# Substitutions in a minibinder against a Paenibacillaceae phage portal protein

The target was a phage portal protein from Paenibacillaceae.

Target sequence: MSMKMFFADNAVQAEPQDVVVSDRFLDASGRPAAWKLRAISEELNEEIRGASTKRTKGKGSSGVPELDYNAYLGRMVAACVVYPDLNDAELQQSYGVRGASAVVRKMLLAGEFANLAAKVQEINGFDRDVSEISDEVKN

Starting binder sequence: NPRIDFLQFEIMFFKQAVQKAKRKLAKATSGEDKAEYKFAIKFLKKMVGYLKKLLKAAQEAAAAQ

Structure prediction before any mutation:
Amino acid sequence: MSMKMFFADNAVQAEPQDVVVSDRFLDASGRPAAWKLRAISEELNEEIRGASTKRTKGKGSSGVPELDYNAYLGRMVAACVVYPDLNDAELQQSYGVRGASAVVRKMLLAGEFANLAAKVQEINGFDRDVSEISDEVKN
Amino acid sequence: NPRIDFLQFEIMFFKQAVQKAKRKLAKATSGEDKAEYKFAIKFLKKMVGYLKKLLKAAQEAAAAQ
Repeated sequence: MSMKMFFADNAVQAEPQDVVVSDRFLDASGRPAAWKLRAISEELNEEIRGASTKRTKGKGSSGVPELDYNAYLGRMVAACVVYPDLNDAELQQSYGVRGASAVVRKMLLAGEFANLAAKVQEINGFDRDVSEISDEVKN
Repeated sequence: NPRIDFLQFEIMFFKQAVQKAKRKLAKATSGEDKAEYKFAIKFLKKMVGYLKKLLKAAQEAAAAQ
């Protein structure tokens, strides 16, 4: 039985989803421009988790690893945004920052960023309520 | 099993982050700070749930060997 259906060239790629993240960025028609969001591979997610590990110092713990939540959140969100291109140098310069994570945080109001982060969890299949999942397993 | 050990370790990291966010919530005095930490707790708990699903799949795969 051939397994060529699993090869990279034959895998169906999910289309990015159009999501209105903010009503402060208008398209040519004067309507809120949609952002395009995508799911990321577990390989990339694992890489982002690893890059977002820091060591706590000065608490009697000699370099115990812990998650840098803010770095993880920003990198995860930025990796999922296909449009606008958060890596565009002119975009970043217009907000006075460098880096995709920094620019998305400058572009969005706090509530808008929170909604984007929640949508990212949903698109990647992370959004299932842990208590709902736990209750189902218990039962 | 290295995959199972890795996932258990990752779950510990995210659980630690949940506990840190809970401690920050308990100390927060402004409504904005409280909302921020509540969001962080919810986000991190969902990531723990995701990693637990990956762990369960890895354990089932190992048991099938």

All structures and binding changes described here were predicted by computation, not observed experimentally.

## 1. Q16K+A40D

In the starting design, the first parent, Q16 on helix 1 grazed target P65 and E66, and A40 on helix 2 rested against target Y69. The Q16K+A40D variant showed poorer predicted binding and was dropped. No reliable complex emerged. A carboxylate against the target's aromatic ring may have been costly, but the substitutions were not separated.

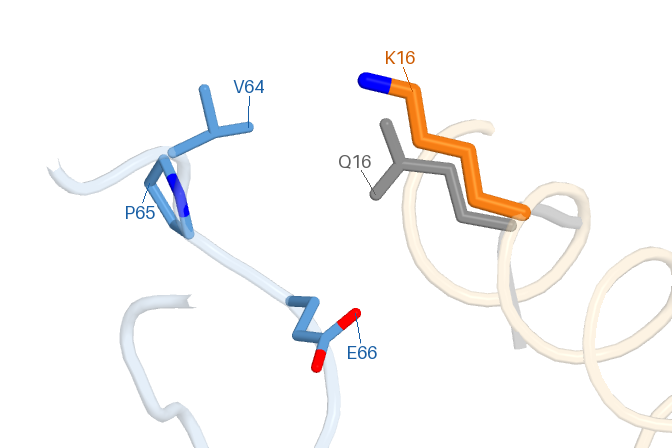
Q16K overlaid on the parent's pose, with the old side chain gray, the new one orange and target V64, P65 and E66 blue. Each close-up shows one of several predicted models, with close polar atoms joined by dashes; the description keeps to bonds found in a majority of the models.

## 2. E10N+Y50I

Binder E10 formed a salt bridge with target R49, while binder Y50 hydrogen-bonded to target E42 and lay against E42 and F126. With E10N+Y50I, predicted affinity fell, and the parent was kept. The variant could not be placed with confidence, and either substitution could have been responsible.

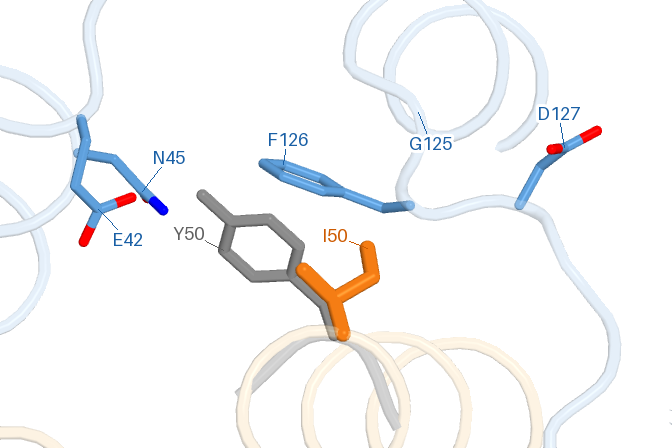
Y50I overlaid on the parent's pose, with target E42, N45, G125, F126 and D127.

## 3. F14V

F14, on binder helix 1, nestled among target R49, L67 and Y72. F14V was predicted to disfavor complex formation and was dropped. The binding mode became uncertain, plausibly because valine was too short to fill this site.

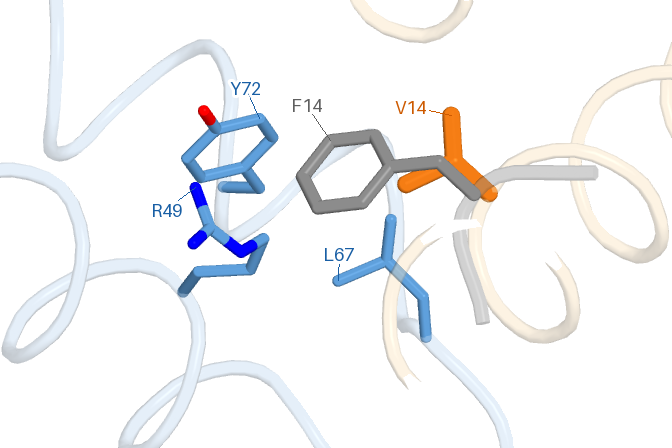
F14V with target R49, L67 and Y72.

## 4. F6Y

F6, early in binder helix 1, leaned on target E46. Carrying F6Y, the design was expected to bind about as well as the parent, which was retained. The hydroxyl hydrogen-bonded to target E46 and R49, but binder Y50 lost its packing against target E42, perhaps offsetting the gain.

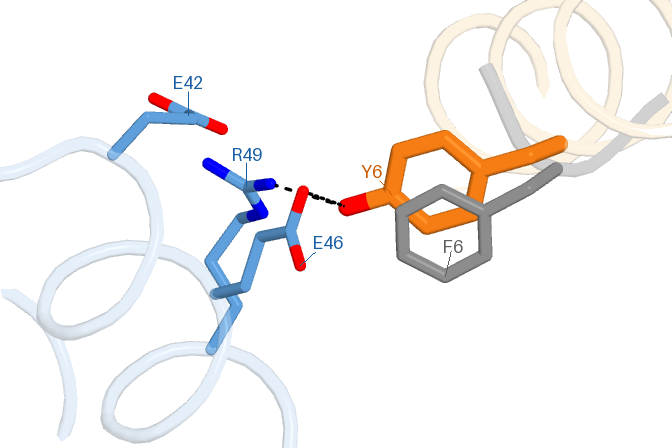
F6Y with target E42, E46 and R49.

## 5. F6K

The same binder phenylalanine, beside target E46, became lysine. F6K sent predicted binding far above the parent's, and the variant became the new parent. K6 kept the packing and added a salt bridge to E46, while binder L51 gained contact with target R49. A complementary charge probably suited this acidic spot better than either aromatic ring.

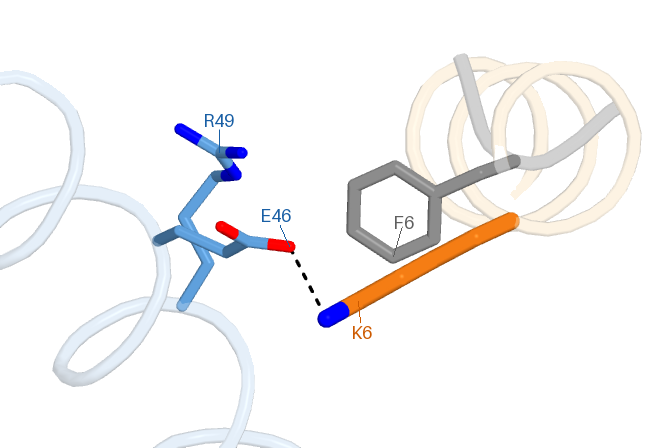
F6K with target E46 and R49.

## 6. Y50F

This substitution removed the hydroxyl through which Y50, on binder helix 2, bonded to target E42. The Y50F variant performed worse than the parent in the prediction and was set aside. The ring still met target F126 but no longer E42, suggesting that the hydroxyl anchored it there. Elsewhere, binder F13 reached target E66 and binder F39 left target A118.

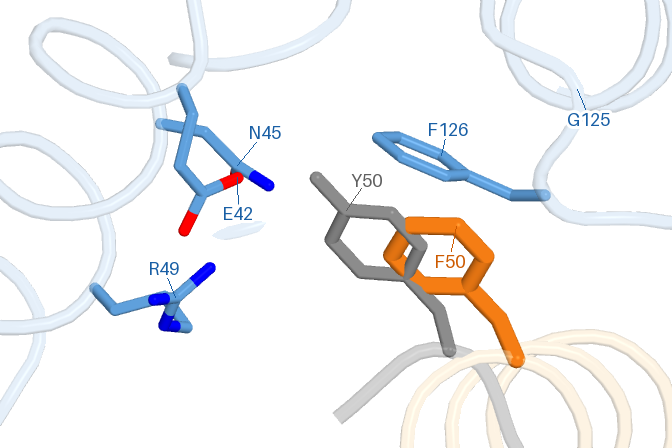
Y50F with target E42, N45, R49, G125 and F126.

## 7. K6T+F43K

Binder K6 paired with target E46. F43, on binder helix 2, sat among target Y69, Y72, L73 and Q121, with a backbone hydrogen bond to Q121. The K6T+F43K variant showed far poorer computed binding and was dropped. It had no dependable pose. Losing the salt bridge and putting a charge in a largely nonpolar pocket could both have contributed.

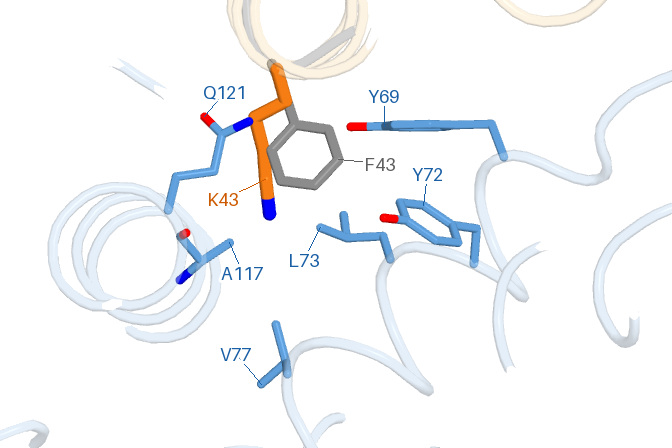
F43K overlaid on the parent's pose, with target Y69, Y72, L73, V77, A117 and Q121.

## 8. K22N+F43D

Binder K22 had no persistent target contact, whereas F43 filled the pocket just described. With K22N+F43D, modelled affinity fell steeply, and the parent stood. No well-defined complex resulted. Burying aspartate in place of a ring seemed the likelier cause, although it was not tested alone.

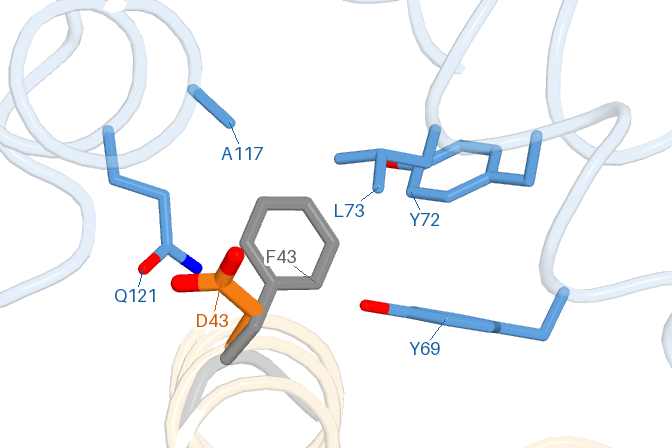
F43D overlaid on the parent's pose, with target Y69, Y72, L73, A117 and Q121.

## 9. F39N+F43I

Binder F39 covered target A117 and A118, one helical turn from F43 and its pocket. F39N+F43I was predicted to strongly disfavor complex formation and was discarded. Placement was unreliable although position 43 stayed hydrophobic. The pocket may have needed a flat ring, the target alanines a nonpolar partner, or both.

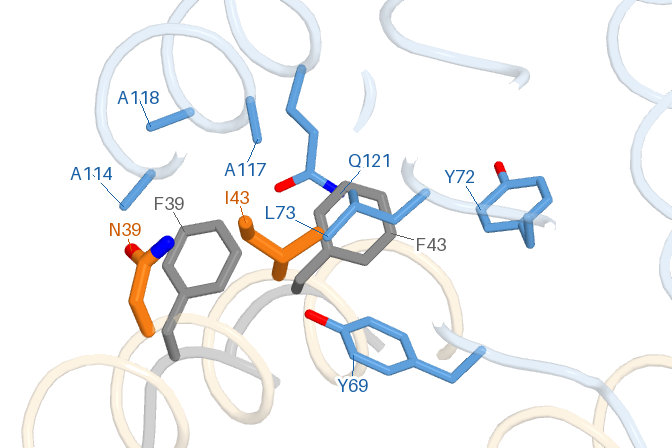
F39N+F43I with target Y69, Y72, L73, A114, A117, A118 and Q121.

## 10. F14H

Histidine replaced binder F14, which contacted target R49, L67 and Y72. Carrying F14H, the design was expected to bind far more weakly than the parent and was not kept. No convincing pose was found. Together with F14V, this suggested a need for both bulk and hydrophobicity, which a smaller, polar ring did not supply.

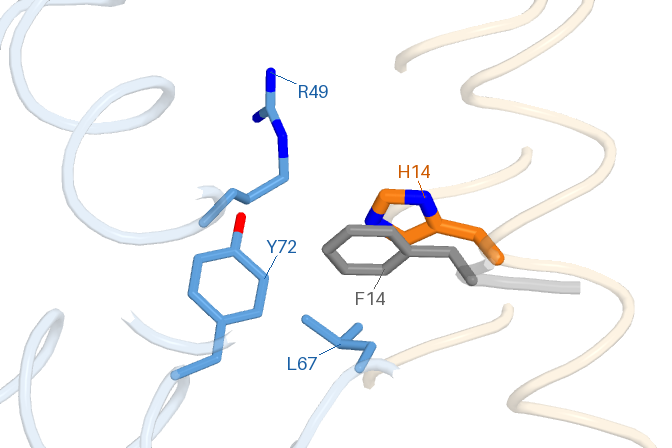
F14H with target R49, L67 and Y72.

## 11. M47E+K53R

On binder helix 2, M47 lay against target Y72 and F126, and K53 only brushed target D129. M47E+K53R moved predicted binding up, giving a new parent. E47 preserved the packing and added hydrogen bonds to target Y72 and Q121. R53 bonded to the backbone of target G125, despite the nearby like charge of target R128. Binder F13 also gained target T53, while binder F39 lost target A118. The added hydrogen bonds probably helped, though neither substitution could be credited alone.

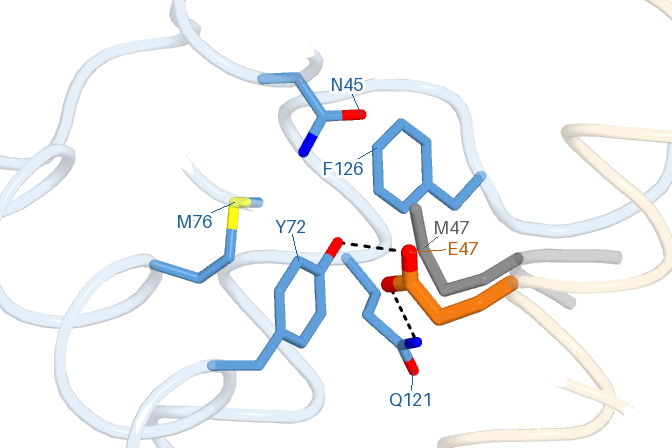
M47E with target N45, Y72, M76, Q121 and F126.

## 12. L51K

L51, on binder helix 2, rested against target R49. The L51K variant was predicted to perform worse than the parent and was dropped. K51 formed a salt bridge with target E42, and binder F13 reached R49. However, binder K6 lost its packing against target E46, and binder E47 its hydrogen bond to target Q121. These losses may have outweighed the new ion pair.

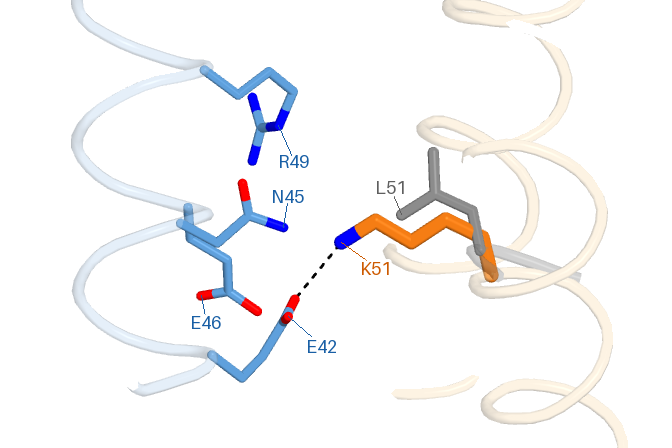
L51K with target E42, N45, E46 and R49.

## 13. E10Y+A21Y

On binder helix 1, E10 paired with target R49 but lay near the like-charged target E46, and A21 had no consistent contact. The E10Y+A21Y variant showed better predicted binding and became the parent. Y10 packed against R49 without a salt bridge, and Y21 reached target Y69. Relief of repulsion, added aromatic packing or both could explain the gain.

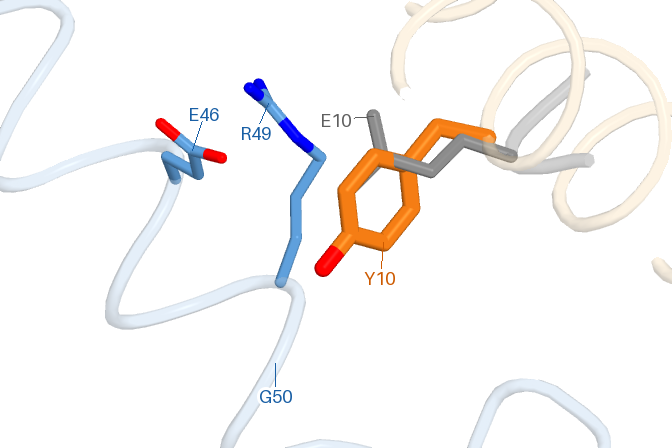
E10Y with target E46, R49 and G50.

## 14. Y50I

Binder Y50, still engaging target E42 and F126, became isoleucine, this time as a single substitution. With Y50I, computed affinity fell sharply, and the parent was retained. The complex was no longer reliably modelled. Since Y50F had kept a defined pose, the ring probably mattered as well as the hydroxyl.

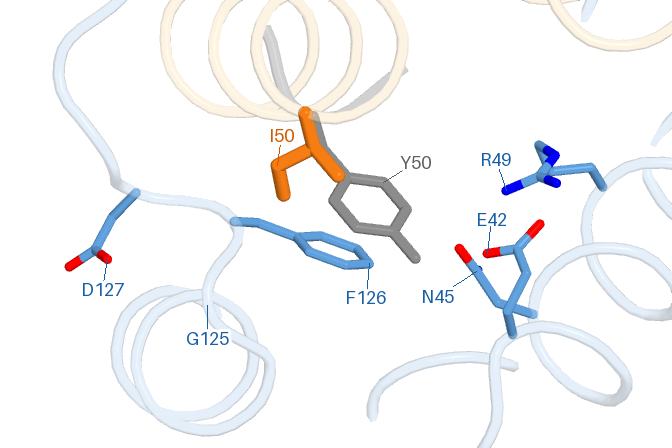
Y50I overlaid on the parent's pose, with target E42, N45, R49, G125, F126 and D127.

## 15. K46Y

K46, on binder helix 2, ran alongside target Q121 and D127. K46Y was predicted to disfavor complex formation heavily and was rejected. Tyrosine kept those contacts and added target F126 and I133, but binder E47 lost its hydrogen bond to Q121. That loss, and the removal of a positive charge near D127, may have cost more than the extra packing returned.

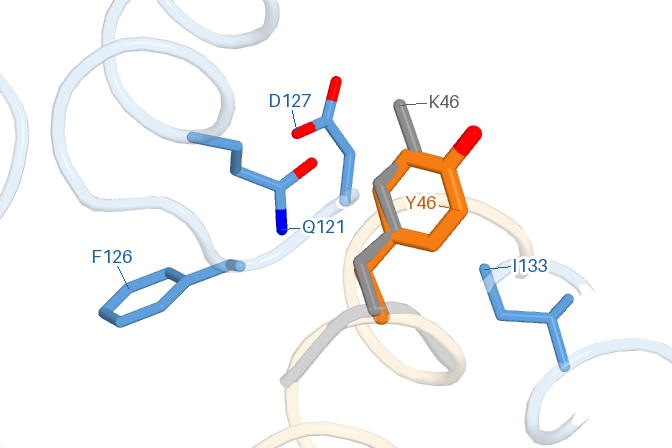
K46Y with target Q121, F126, D127 and I133.

## 16. Q16I+L44F

Binder Q16 made marginal contact with target P65, and L44 on binder helix 2 touched target Y69. Carrying Q16I+L44F, the design was expected to bind far more weakly than the parent and was dropped. I16 had no stable partner and F44 still met Y69, but the binder shifted. Its contacts from F13, A17 and A40 to target T53, L67 and Y69, respectively, disappeared. Binder A17 and K20 moved onto Y69, and binder F39 onto target L73. The larger ring may have pushed the helices out of register.

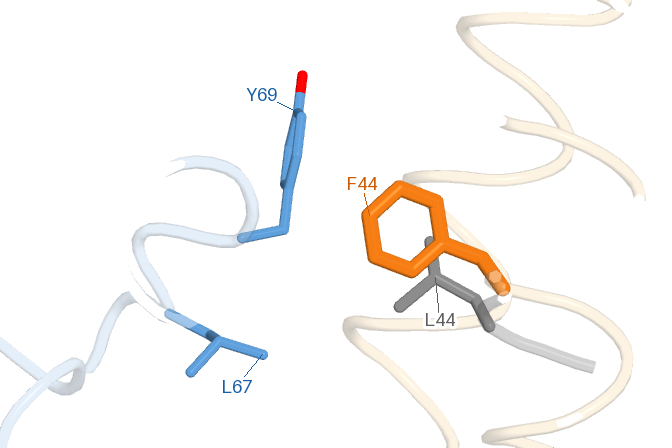
L44F with target L67 and Y69.

## 17. K15Q

K15, on binder helix 1, made no lasting contact with the target. K15Q left predicted binding essentially flat against the parent and was not adopted. Glutamine likewise found no partner, consistent with a position outside the interface.

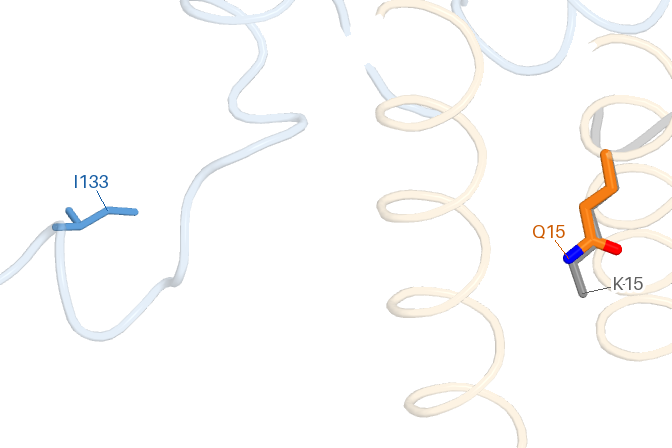
K15Q with target I133.

## 18. F13L

F13, on binder helix 1, lay across target strand residues T53, P65, E66 and L67. The F13L variant performed better than the parent in the computation and replaced it. Leucine touched the same residues, so the contacts did not explain the improvement.

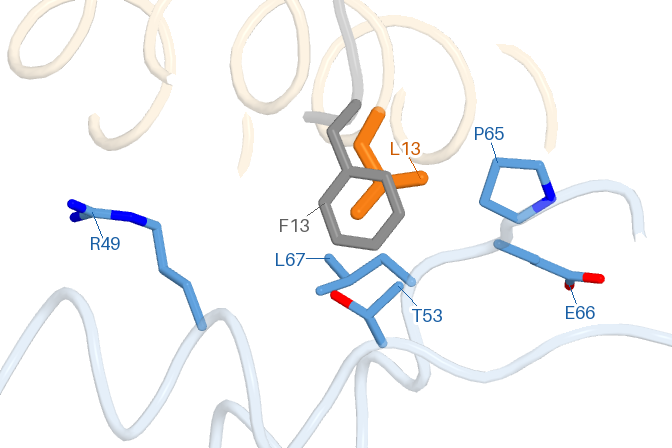
F13L with target R49, T53, P65, E66 and L67.

## 19. E47Y

Binder E47 hydrogen-bonded to target Y72 and Q121 and packed against Y72 and F126. The E47Y variant showed poorer predicted binding and was dropped. Y47 kept the packing, extended it to target R49 and bonded to target N45, R49 and Y72, but not Q121. Binder F43 lost its packing against target Y69, as did binder Y50 and L54 against target E42, suggesting that the bulkier residue displaced its neighbors.

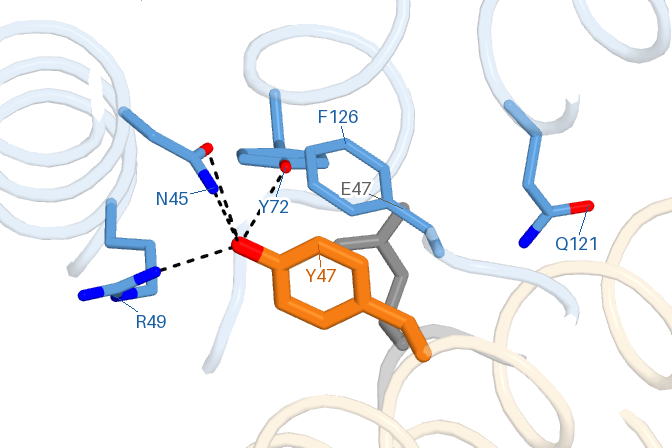
E47Y with target N45, R49, Y72, Q121 and F126.

## Final design and target preferences

The best design came from trial 18. It carried F6K+E10Y+F13L+A21Y+M47E+K53R and was predicted to bind far better than the starting design, with a confidently modelled interface.

Final binder sequence: NPRIDKLQFYIMLFKQAVQKYKRKLAKATSGEDKAEYKFAIKFLKKEVGYLKRLLKAAQEAAAAQ

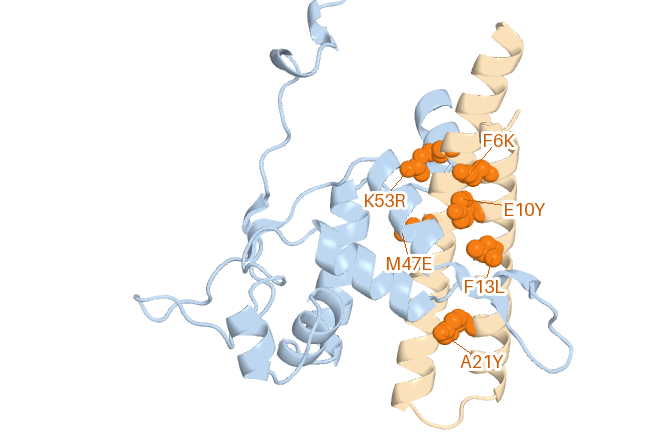
The final complex, with the target pale blue, the binder pale orange and side chains that differ from the start as orange spheres.

The predictions favored a hydrophobic core with phenylalanine at binder position 14, against target R49, L67 and Y72. They appeared to favor it also at 43, against target Y69, Y72, L73 and Q121, although that position was never changed alone. Leucine was preferred to phenylalanine at binder position 13, over the target strands, and tyrosines at 10 and 21 were favored as a pair.

Around this core, the predictions favored matched polar groups on the binder: lysine at 6 for target E46, tyrosine at 50 for target E42 and F126, and lysine at 46 beside target D127. Glutamate at 47, bonding to target Y72 and Q121, was favored together with arginine at 53, bonding to the backbone of target G125.

They disfavored smaller or polar residues at binder position 14, loss of the tyrosine at 50, lysine at 51, tyrosine at 46 or 47, and probably charge at 43 or extra bulk at 44. Added contacts tended to bring no predicted benefit when they displaced existing ones.